The binder, an antibody Fv, covered a surface of the bacterial circadian clock protein KaiB made up of one helix, the loop after it and an adjoining strand. This surface mixed exposed charges with nonpolar side chains lying between helix and strand. All structures were computed, and each outcome describes how binding was predicted to change, with nothing measured.

Target sequence: MSTIKLRLYIAGRTATAEKAIRNLHRIASELEQRGEELDIEVNDVLERPQLAEDERILAAPLLIKKLPPPVRRIVGDLSEQEKILIGIDLVTDKGSGDEEA

Starting design: VH: QVQLVQSGAEVKKPGASVKVSCKASGYNFELGTIHWVRQAPGQGLEWMGYIIPVFGETKYAQNFQDRVTMTRDTSISTAYMELSRLRSDDTAVYYCARSNSVVRLLGRVYWGQGTTVTVSS VL: DIVMSQSPSSLSASVGDRVTITCKSSQSLYNSRAKKNYLAWYQQKPGKSPKLLIYWASNLESGVPDRFSGSGSGTDFTLTISSLQPEDFATYYCQQQLSGHTFGQGTKLEIK

Modelled complex:
């Protein structure tokens, strides 16, 4: 079973950043209730500025799903859980016509 | 690197309270869950409860429900466990713990160094 | 709270032996939504904090030798060490993680 790797980047403790952290915890709780194994970090780019350059962070809060591939990025406070899960490719949006590899 | 540093040893009399601190570093403190576990001399591990720092929500073991309070101060990345109405059988090492898992004490678990609390008359 | 009972309370064994430790819960640890048994096994050596060995009843934690294995479901669980090594002499705890996180009373494994 592969680990879902998530990274949330914030720029200081703004109201939007705090909302994103709370929503990330709810998303993580939902994924764990579905039996998923998670590797999650929250990083403040004001405390670790090299992360903003390394990840090319132009807006915060930014959620990056690094694993499983493909890499997905979502900007904002993460308030619409089902849309977030679809947008990071962790919930099938339906019509998965791909048969096999 | 994830690190949990606890406050120093305490000696208390029966009936007093103790408040143990647990300062976190190396990760975002609000994400995840901080658990408290104690171990009396020569005895097994006893789970006391947890706090979810982002919400301030707690869950306590029934044996501690009316004597324990778990809090946190997110501005200094510190969790606290306060045990009141101490008895001699509360003499133990008290640990805080955090895991990679956001909700459960699973995966790689990081433990504080422990805080010895001695309750004697 | 869910009560966890381990057996035996202690045992003596020699290097190379196969050892089994059992753990029984007062109610099922199976979570049907996750399709997982919420049972963990810990190792603790004197003066050290506990170390996670097994999660979800049978999943081996990263860096743990494969001589350790977990099995069982529902209310009955087993930790097995297939060939004891000198470093395996310790106390072992099961822990339920379904409702709260209660531990078993421990099993002390001593060198014979």
């Amino acid at each position: 079973m592969s680990t879902i790797k998530l990274r949330l980047y914030i720029a200081g403790r703004t109201a939007t950043a705090e909302k994103a952290i709370r929503n990330l915890h709810r998303i993580a709780s939902e994924l764990e209730q579905r039996g998923e194994e998670l590797d999650i970090e929250v990083n403040d780019v004001l405390e670790r500025p090299q992360l903003a350059e390394d990840e090319r962070i132009l807006a915060a809060p930014l959620l990056i799903k690094k694993l499983p591939p493909p890499v997905r990025r979502i900007v904002g406070d993460l308030s619409e859980q089902e849309k977030i899960l679809i947008g990071i490719d962790l919930v099938t949006d339906k019509g998965s016509g791909d048969e096999e590899a | 690197q994830v690190q949990l540093v606890q406050s120093g040893a305490e000696v208390k009399k029966p009936g007093a309270s103790v408040k143990v601190s647990c300062k976190a570093s190396g990760y975002n403190f609000e994400l995840g869950t901080i658990h408290w576990v104690r171990q009396a001399p020569g005895q097994g591990l006893e789970w006391m409860g947890y706090i979810i720092p982002v919400f301030g929500e707690t869950k306590y073991a029934q044996n501690f429900q009316d004597r324990v309070t778990m809090t946190r101060d997110t501005s200094i990345s510190t969790a606290y466990m306060e045990l009141s109405r101490l008895r001699s059988d509360d003499t133990a090492v008290y640990y805080c713990a955090r895991s990679n898992s956001v909700v459960r004490l699973l995966g790689r678990v990081y433990w504080g160094q422990g805080t010895t609390v001695t309750v004697s008359s | 709270d869910i009560v966890m009972s381990q057996s035996p309370s202690s045992l003596s064994a020699s290097v190379g032996d196969r050892v089994t430790i059992t753990c029984k819960s007062s109610q099922s640890l199976y979570n049907s939504r996750a399709k997982k048994n919420y049972l963990a096994w810990y190792q603790q050596k004197p003066g050290k904090s506990p170390k996670l060995l097994i999660y979800w009843a049978s999943n081996l934690e990263s860096g743990v030798p494969d001589r350790f294995s977990g099995s069982g479901s529902g209310t009955d669980f087993t930790l097995t060490i297939s060939s004891l090594q000198p470093e395996d002499f310790a106390t072992y705890y099961c822990q339920q993680q379904l409702s709260g996180h209660t531990f078993g009373q421990g099993t002390k494994l001593e060198i014979k």

Binder residues are marked HC (heavy chain) or LC (light chain) and are numbered sequentially along each chain, not by an antibody scheme. In the starting model, the HC loops lay along the KaiB helix from Ile21 to Glu32 and reached Ile40 and Val42 of the strand. The LC met the end of the helix and the loop, from Glu30 to Glu37. Each mutant was made from the best design so far and compared with it.

## LC Trp56Asn

LC Trp56Asn left predicted binding about the same. The tryptophan, in CDR-L2, had rested against KaiB Glu37, whereas the smaller asparagine made no steady contact with the target. The ring therefore seemed to contribute little, and the starting design was retained.

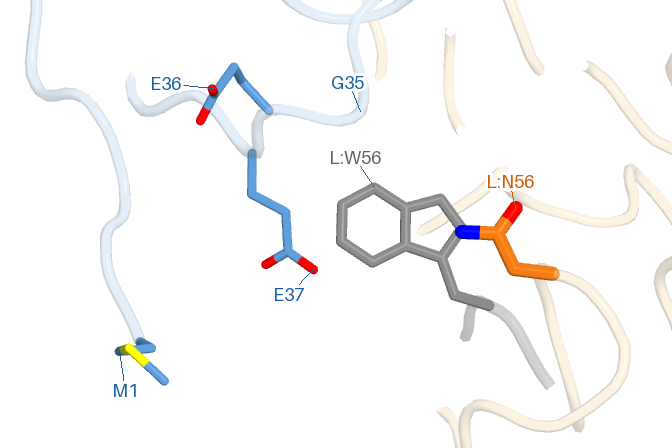
LC Trp56Asn is shown with the old side chain in gray, the new one in orange, and KaiB residues including Gly35, Glu36 and Glu37 in blue. Here and below, any dashes link polar atoms that lie close in one sampled model; only those that persist from model to model count as bonds in the text.

## HC Phe55Asp

HC Phe55Asp was expected to reduce affinity. In CDR-H2, the phenylalanine had lain across Arg22, His25 and Arg26 of the KaiB helix, and the aspartate held none of these contacts. An acid might appear well matched to two arginines, but their long stems and flat guanidinium groups also offer surface to an aromatic ring, which a short carboxylate probably could not cover.

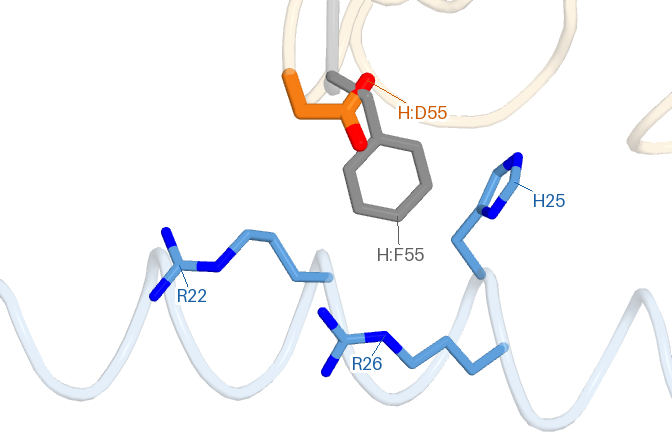
HC Phe55Asp is shown beside KaiB Arg22, His25 and Arg26.

## LC Ala34Thr

LC Ala34Thr was strongly disfavored by the calculation. This CDR-L1 alanine had formed a hydrogen bond between its backbone and that of KaiB Gln33, near the end of the helix. The mutant could not be placed reliably on the target, so its contacts were unknown. A larger side chain may have hindered the close approach of the two backbones.

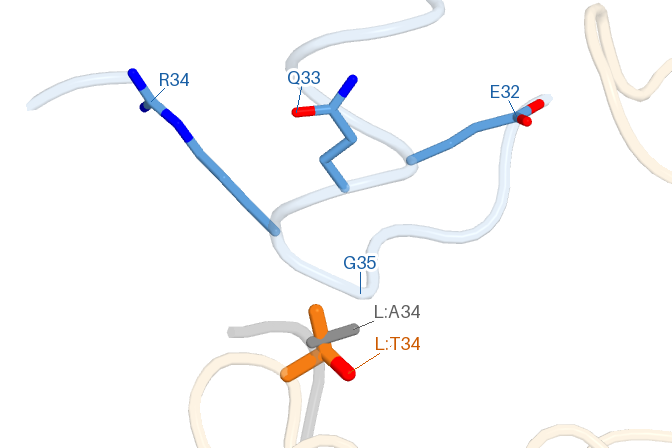
LC Ala34Thr, laid onto the earlier design's pose, appears with KaiB Glu32, Gln33, Arg34 and Gly35.

## HC Ser101Lys

The HC Ser101Lys mutant ranked far lower than the starting design. The serine, in CDR-H3, had been hydrogen-bonded to KaiB Glu32. Lysine could in principle pair with that glutamate, but no dependable model of the complex emerged. The position may have had room only for a short polar group.

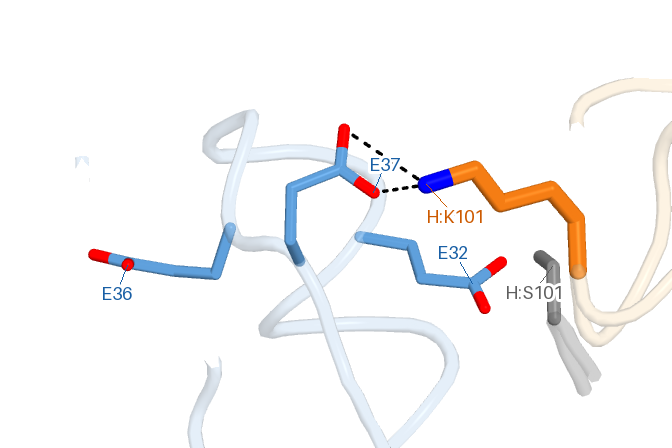
HC Ser101Lys is drawn with KaiB Glu32, Glu36 and Glu37.

## HC Val102Pro

HC Val102Pro was predicted to boost binding greatly. The CDR-H3 valine had contacted KaiB His25 and Ala28 and made a backbone hydrogen bond to Glu32. Proline, which lacks an amide hydrogen, gave up that bond but kept both other contacts and added Ser29. Elsewhere, the backbone of HC Gly32 gained a hydrogen bond to KaiB His25. The proline ring plausibly held the loop in a shape that fitted the small side chains on this part of the helix. The substitution was carried forward, and this mutant became the best design so far.

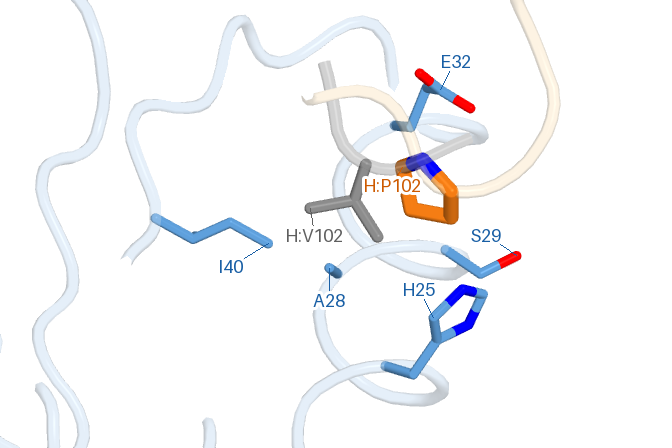
HC Val102Pro is shown with KaiB His25, Ala28, Ser29 and Glu32.

## LC Asn59Arg

Adding LC Asn59Arg made no appreciable difference to the ranking. The CDR-L2 asparagine had only grazed KaiB Glu37, while the arginine formed a salt bridge with it. Surface ion pairs often return little more than the cost of shedding water and ordering a long side chain, which may have been the case here. The substitution was not kept.

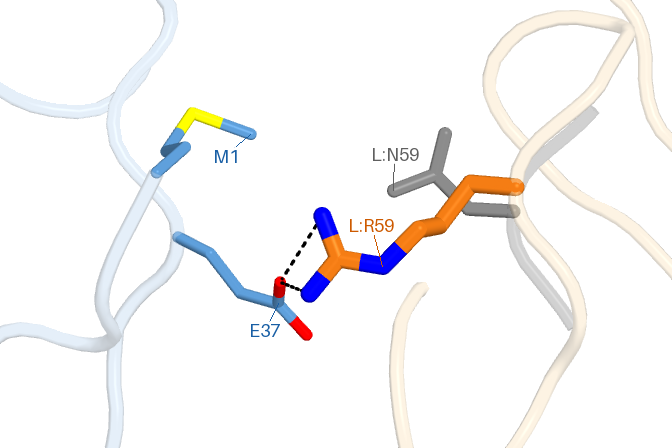
LC Asn59Arg appears alongside KaiB Met1 and Glu37.

## HC Asn100Glu

The predicted effect of HC Asn100Glu was negative. The CDR-H3 asparagine had sat against Ile40 of the KaiB strand, whereas the glutamate brought its charge close to KaiB Asp39. Repulsion between the two carboxylates was a likely cause.

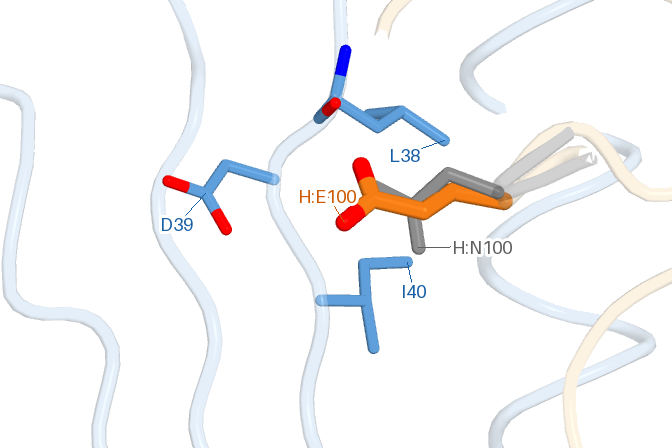
HC Asn100Glu is drawn with KaiB Leu38, Asp39 and Ile40.

## HC Val54Asp

HC Val54Asp was expected to reduce affinity sharply. The CDR-H2 valine had nestled among KaiB Ile21, Arg22 and His25, and the mutant yielded no trustworthy binding geometry. Pressing a carboxylate against an isoleucine would probably be costly, even with an arginine nearby. As at HC position 55, a nonpolar side chain seemed to suit this stretch of helix better than an acid.

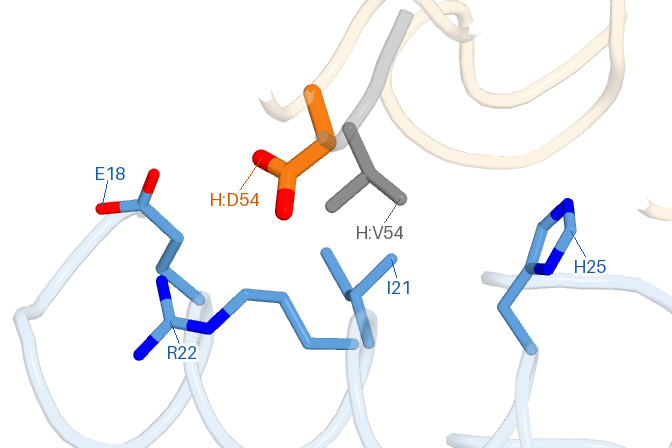
HC Val54Asp, superimposed on the earlier design's pose, is shown with KaiB Glu18, Ile21, Arg22 and His25.

## HC Phe55Gln

With HC Phe55Gln, the design ranked far lower. Where the ring had covered KaiB Arg22, His25 and Arg26, glutamine merely brushed His25, and the hydrogen bond from HC Gly32 to that histidine was also lost. Because glutamine is neutral, the result suggested that removing the aromatic surface was costly even when no charge was introduced.

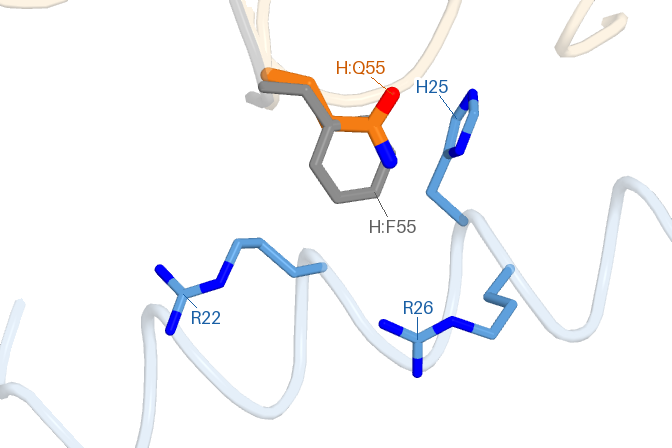
HC Phe55Gln appears with KaiB Arg22, His25 and Arg26.

## HC Phe55Asp in the HC Pro102 background

HC Phe55Asp, now made in the design carrying HC Pro102, was again predicted to diminish binding. Aspartate replaced the ring's three helix contacts with no stable interaction, and the bond between HC Gly32 and KaiB His25 disappeared. The preference for phenylalanine thus held in both backgrounds, although the contacts did not explain why glutamine had fared worse than aspartate.

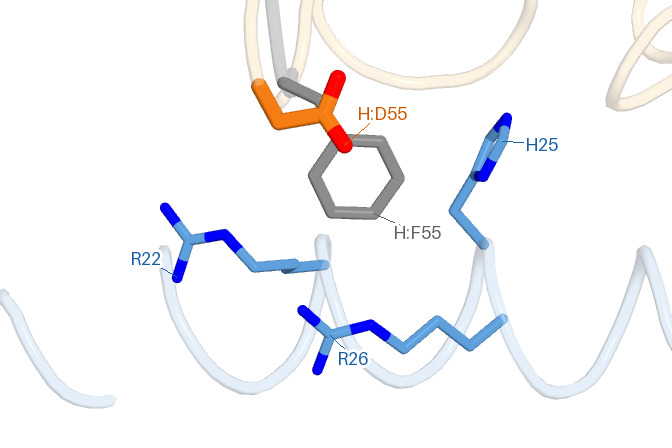
HC Phe55Asp is drawn next to KaiB Arg22, His25 and Arg26.

## HC Asn100Leu

The calculation was essentially indifferent to HC Asn100Leu, which was not retained. Leucine touched KaiB Ile40 more lightly than asparagine had, so a more hydrophobic side chain brought no closer fit. Together with the glutamate mutant, this suggested that the position tolerated a neutral replacement more readily than a negative charge.

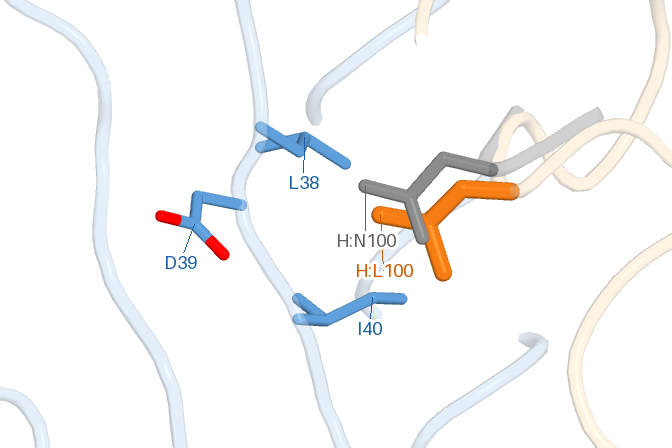
HC Asn100Leu is shown beside KaiB Leu38, Asp39 and Ile40.

## LC Lys36Leu

LC Lys36Leu had a large negative predicted effect. Both lysine and leucine at this CDR-L1 position lay against KaiB Gly35, and the differences appeared in the other chain. HC Leu31 exchanged a contact with KaiB Glu41 for one with His25, and HC Gly32 lost its bond to His25. HC Pro102 gained a backbone hydrogen bond to that histidine and a contact with KaiB Glu32. These shifts did not account for so large a penalty, though the lysine's charge may have complemented the acidic KaiB loop.

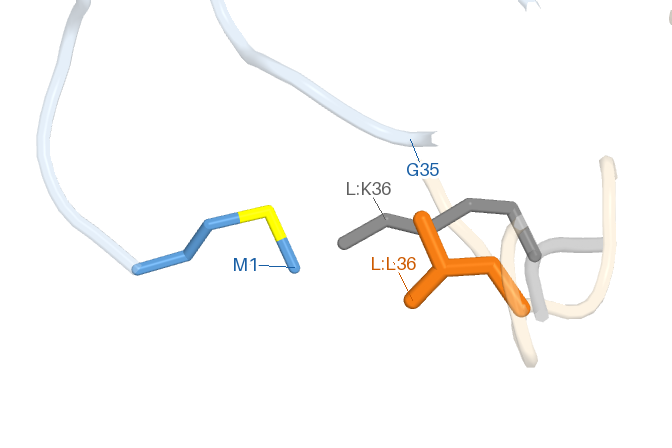
LC Lys36Leu appears with KaiB Met1 and Gly35.

## LC Ala34Gln

LC Ala34Gln was predicted to diminish binding severely. In the best design so far, the alanine made only glancing contacts with KaiB Glu32, Gln33, Arg34 and Gly35. With glutamine, as with threonine, the placement of the binder became uncertain. Two differently shaped replacements with the same result pointed to limited space at the end of the helix, although no clash could be established.

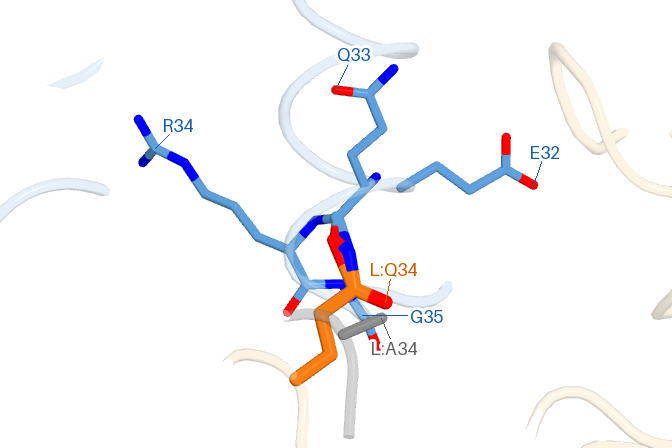
LC Ala34Gln is drawn with KaiB Glu32, Gln33, Arg34 and Gly35.

## HC Gly32His

The HC Gly32His mutant ranked about level with the best design so far and was not carried forward. The CDR-H1 glycine's backbone bond to KaiB His25 gave way to a contact between the new histidine and KaiB Ile40. Meanwhile, the HC Pro102 backbone formed a hydrogen bond to KaiB His25, and LC Trp56 reached KaiB Gly35. The gains and the loss may have roughly cancelled.

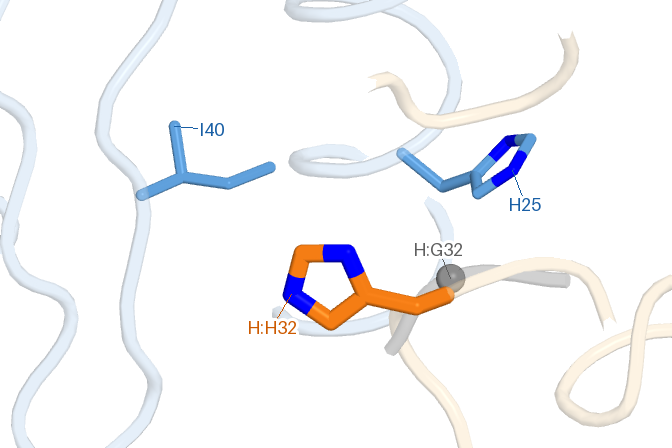
HC Gly32His is shown with KaiB His25 and Ile40.

## HC Glu30Ile

The calculation disfavored HC Glu30Ile. The CDR-H1 glutamate had formed a salt bridge with KaiB Arg13 while lying near the like charge of Glu18. Isoleucine removed both interactions and leaned on KaiB Ile21, and HC Gly32 lost its bond to KaiB His25. The new nonpolar contact and the relief of repulsion apparently fell short of what was given up.

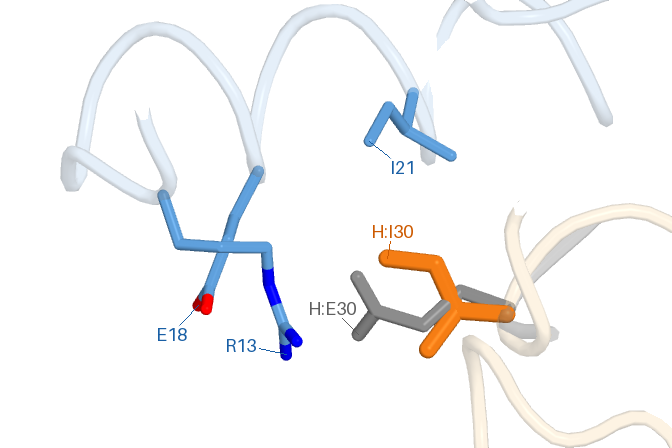
HC Glu30Ile appears among KaiB Arg13, Glu18 and Ile21.

## HC Val103Phe

HC Val103Phe was expected to reduce affinity. The CDR-H3 valine had been in marginal contact with KaiB Glu32, and the much larger phenylalanine only skimmed Ser29 and Glu32. HC Leu31 lost its contact with KaiB Glu41, and HC Gly32 its bond to KaiB His25. The added bulk may have disturbed the seating of CDR-H1 without finding a surface of its own.

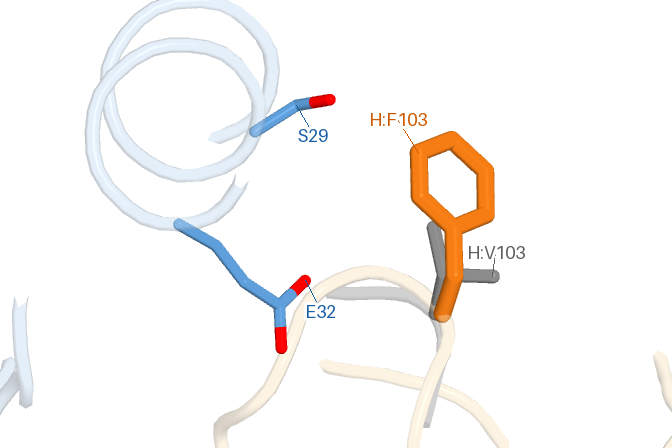
HC Val103Phe is drawn beside KaiB Ser29 and Glu32.

## HC Leu31Tyr

HC Leu31Tyr was expected to enhance affinity and was kept. In the best design so far, this CDR-H1 leucine had contacted only KaiB Ile40, Glu41 and Val42. Tyrosine retained Ile40 and Val42 and also reached Leu24, His25 and Ala28 of the helix, so its advantage plausibly came from spanning helix and strand. Elsewhere, HC Glu30 settled against KaiB Ile21, and backbone hydrogen bonds formed from the framework residue HC Thr74 to KaiB Arg13 and from HC Pro102 to KaiB His25. The HC Gly32 bond was lost here too, indicating that it was not required for a high ranking.

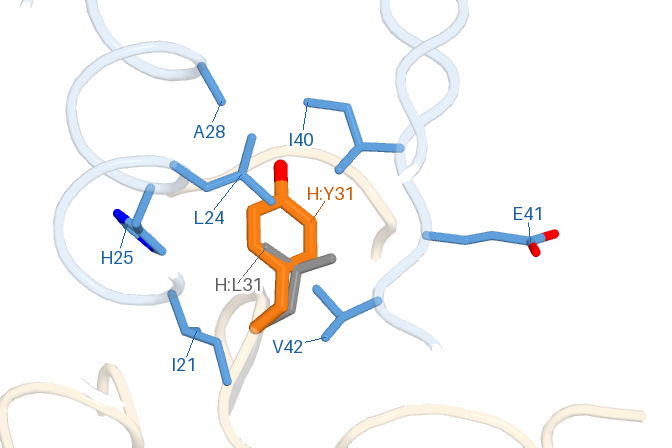
HC Leu31Tyr is shown with KaiB Leu24, His25, Ala28, Ile40 and Val42.

## The resulting design and its interface

The best design overall was HC Leu31Tyr + HC Val102Pro, which ranked far higher than the starting design and had a confidently predicted interface.

Final design: VH: QVQLVQSGAEVKKPGASVKVSCKASGYNFEYGTIHWVRQAPGQGLEWMGYIIPVFGETKYAQNFQDRVTMTRDTSISTAYMELSRLRSDDTAVYYCARSNSPVRLLGRVYWGQGTTVTVSS VL: DIVMSQSPSSLSASVGDRVTITCKSSQSLYNSRAKKNYLAWYQQKPGKSPKLLIYWASNLESGVPDRFSGSGSGTDFTLTISSLQPEDFATYYCQQQLSGHTFGQGTKLEIK

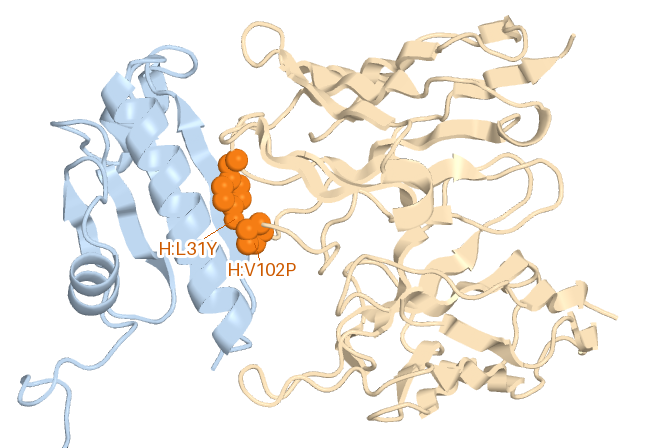
The whole final complex is shown with KaiB in pale blue, the binder in pale orange, and the side chains of HC Leu31Tyr + HC Val102Pro as orange spheres.

The predictions favored a binder that surrounded KaiB His25 with nonpolar and aromatic side chains. Tyrosine was preferred at HC 31 to bridge helix and strand, proline at HC 102 against KaiB Ala28 and Ser29, and valine at HC 54 and phenylalanine at HC 55 over KaiB Ile21 to Arg26. Toward the end of the helix, they favored small residues, with serine at HC 101 bonded to KaiB Glu32 and alanine at LC 34 against the backbone of KaiB Gln33. Lysine at LC 36 and glutamate at HC 30 were preferred to the nonpolar replacements tried, although the glutamate's salt bridge was absent from the final model.

The substitutions tried at LC 56, LC 59 and HC 32 made little predicted difference, even when one added a salt bridge. The calculation disfavored polar or acidic replacements at HC 54 and HC 55, an acid at HC 100 near KaiB Asp39, and added bulk at LC 34, HC 101 and HC 103. Despite the many charges on this surface, the predictions favored a close fit along the helix over new charges placed opposite those of the target.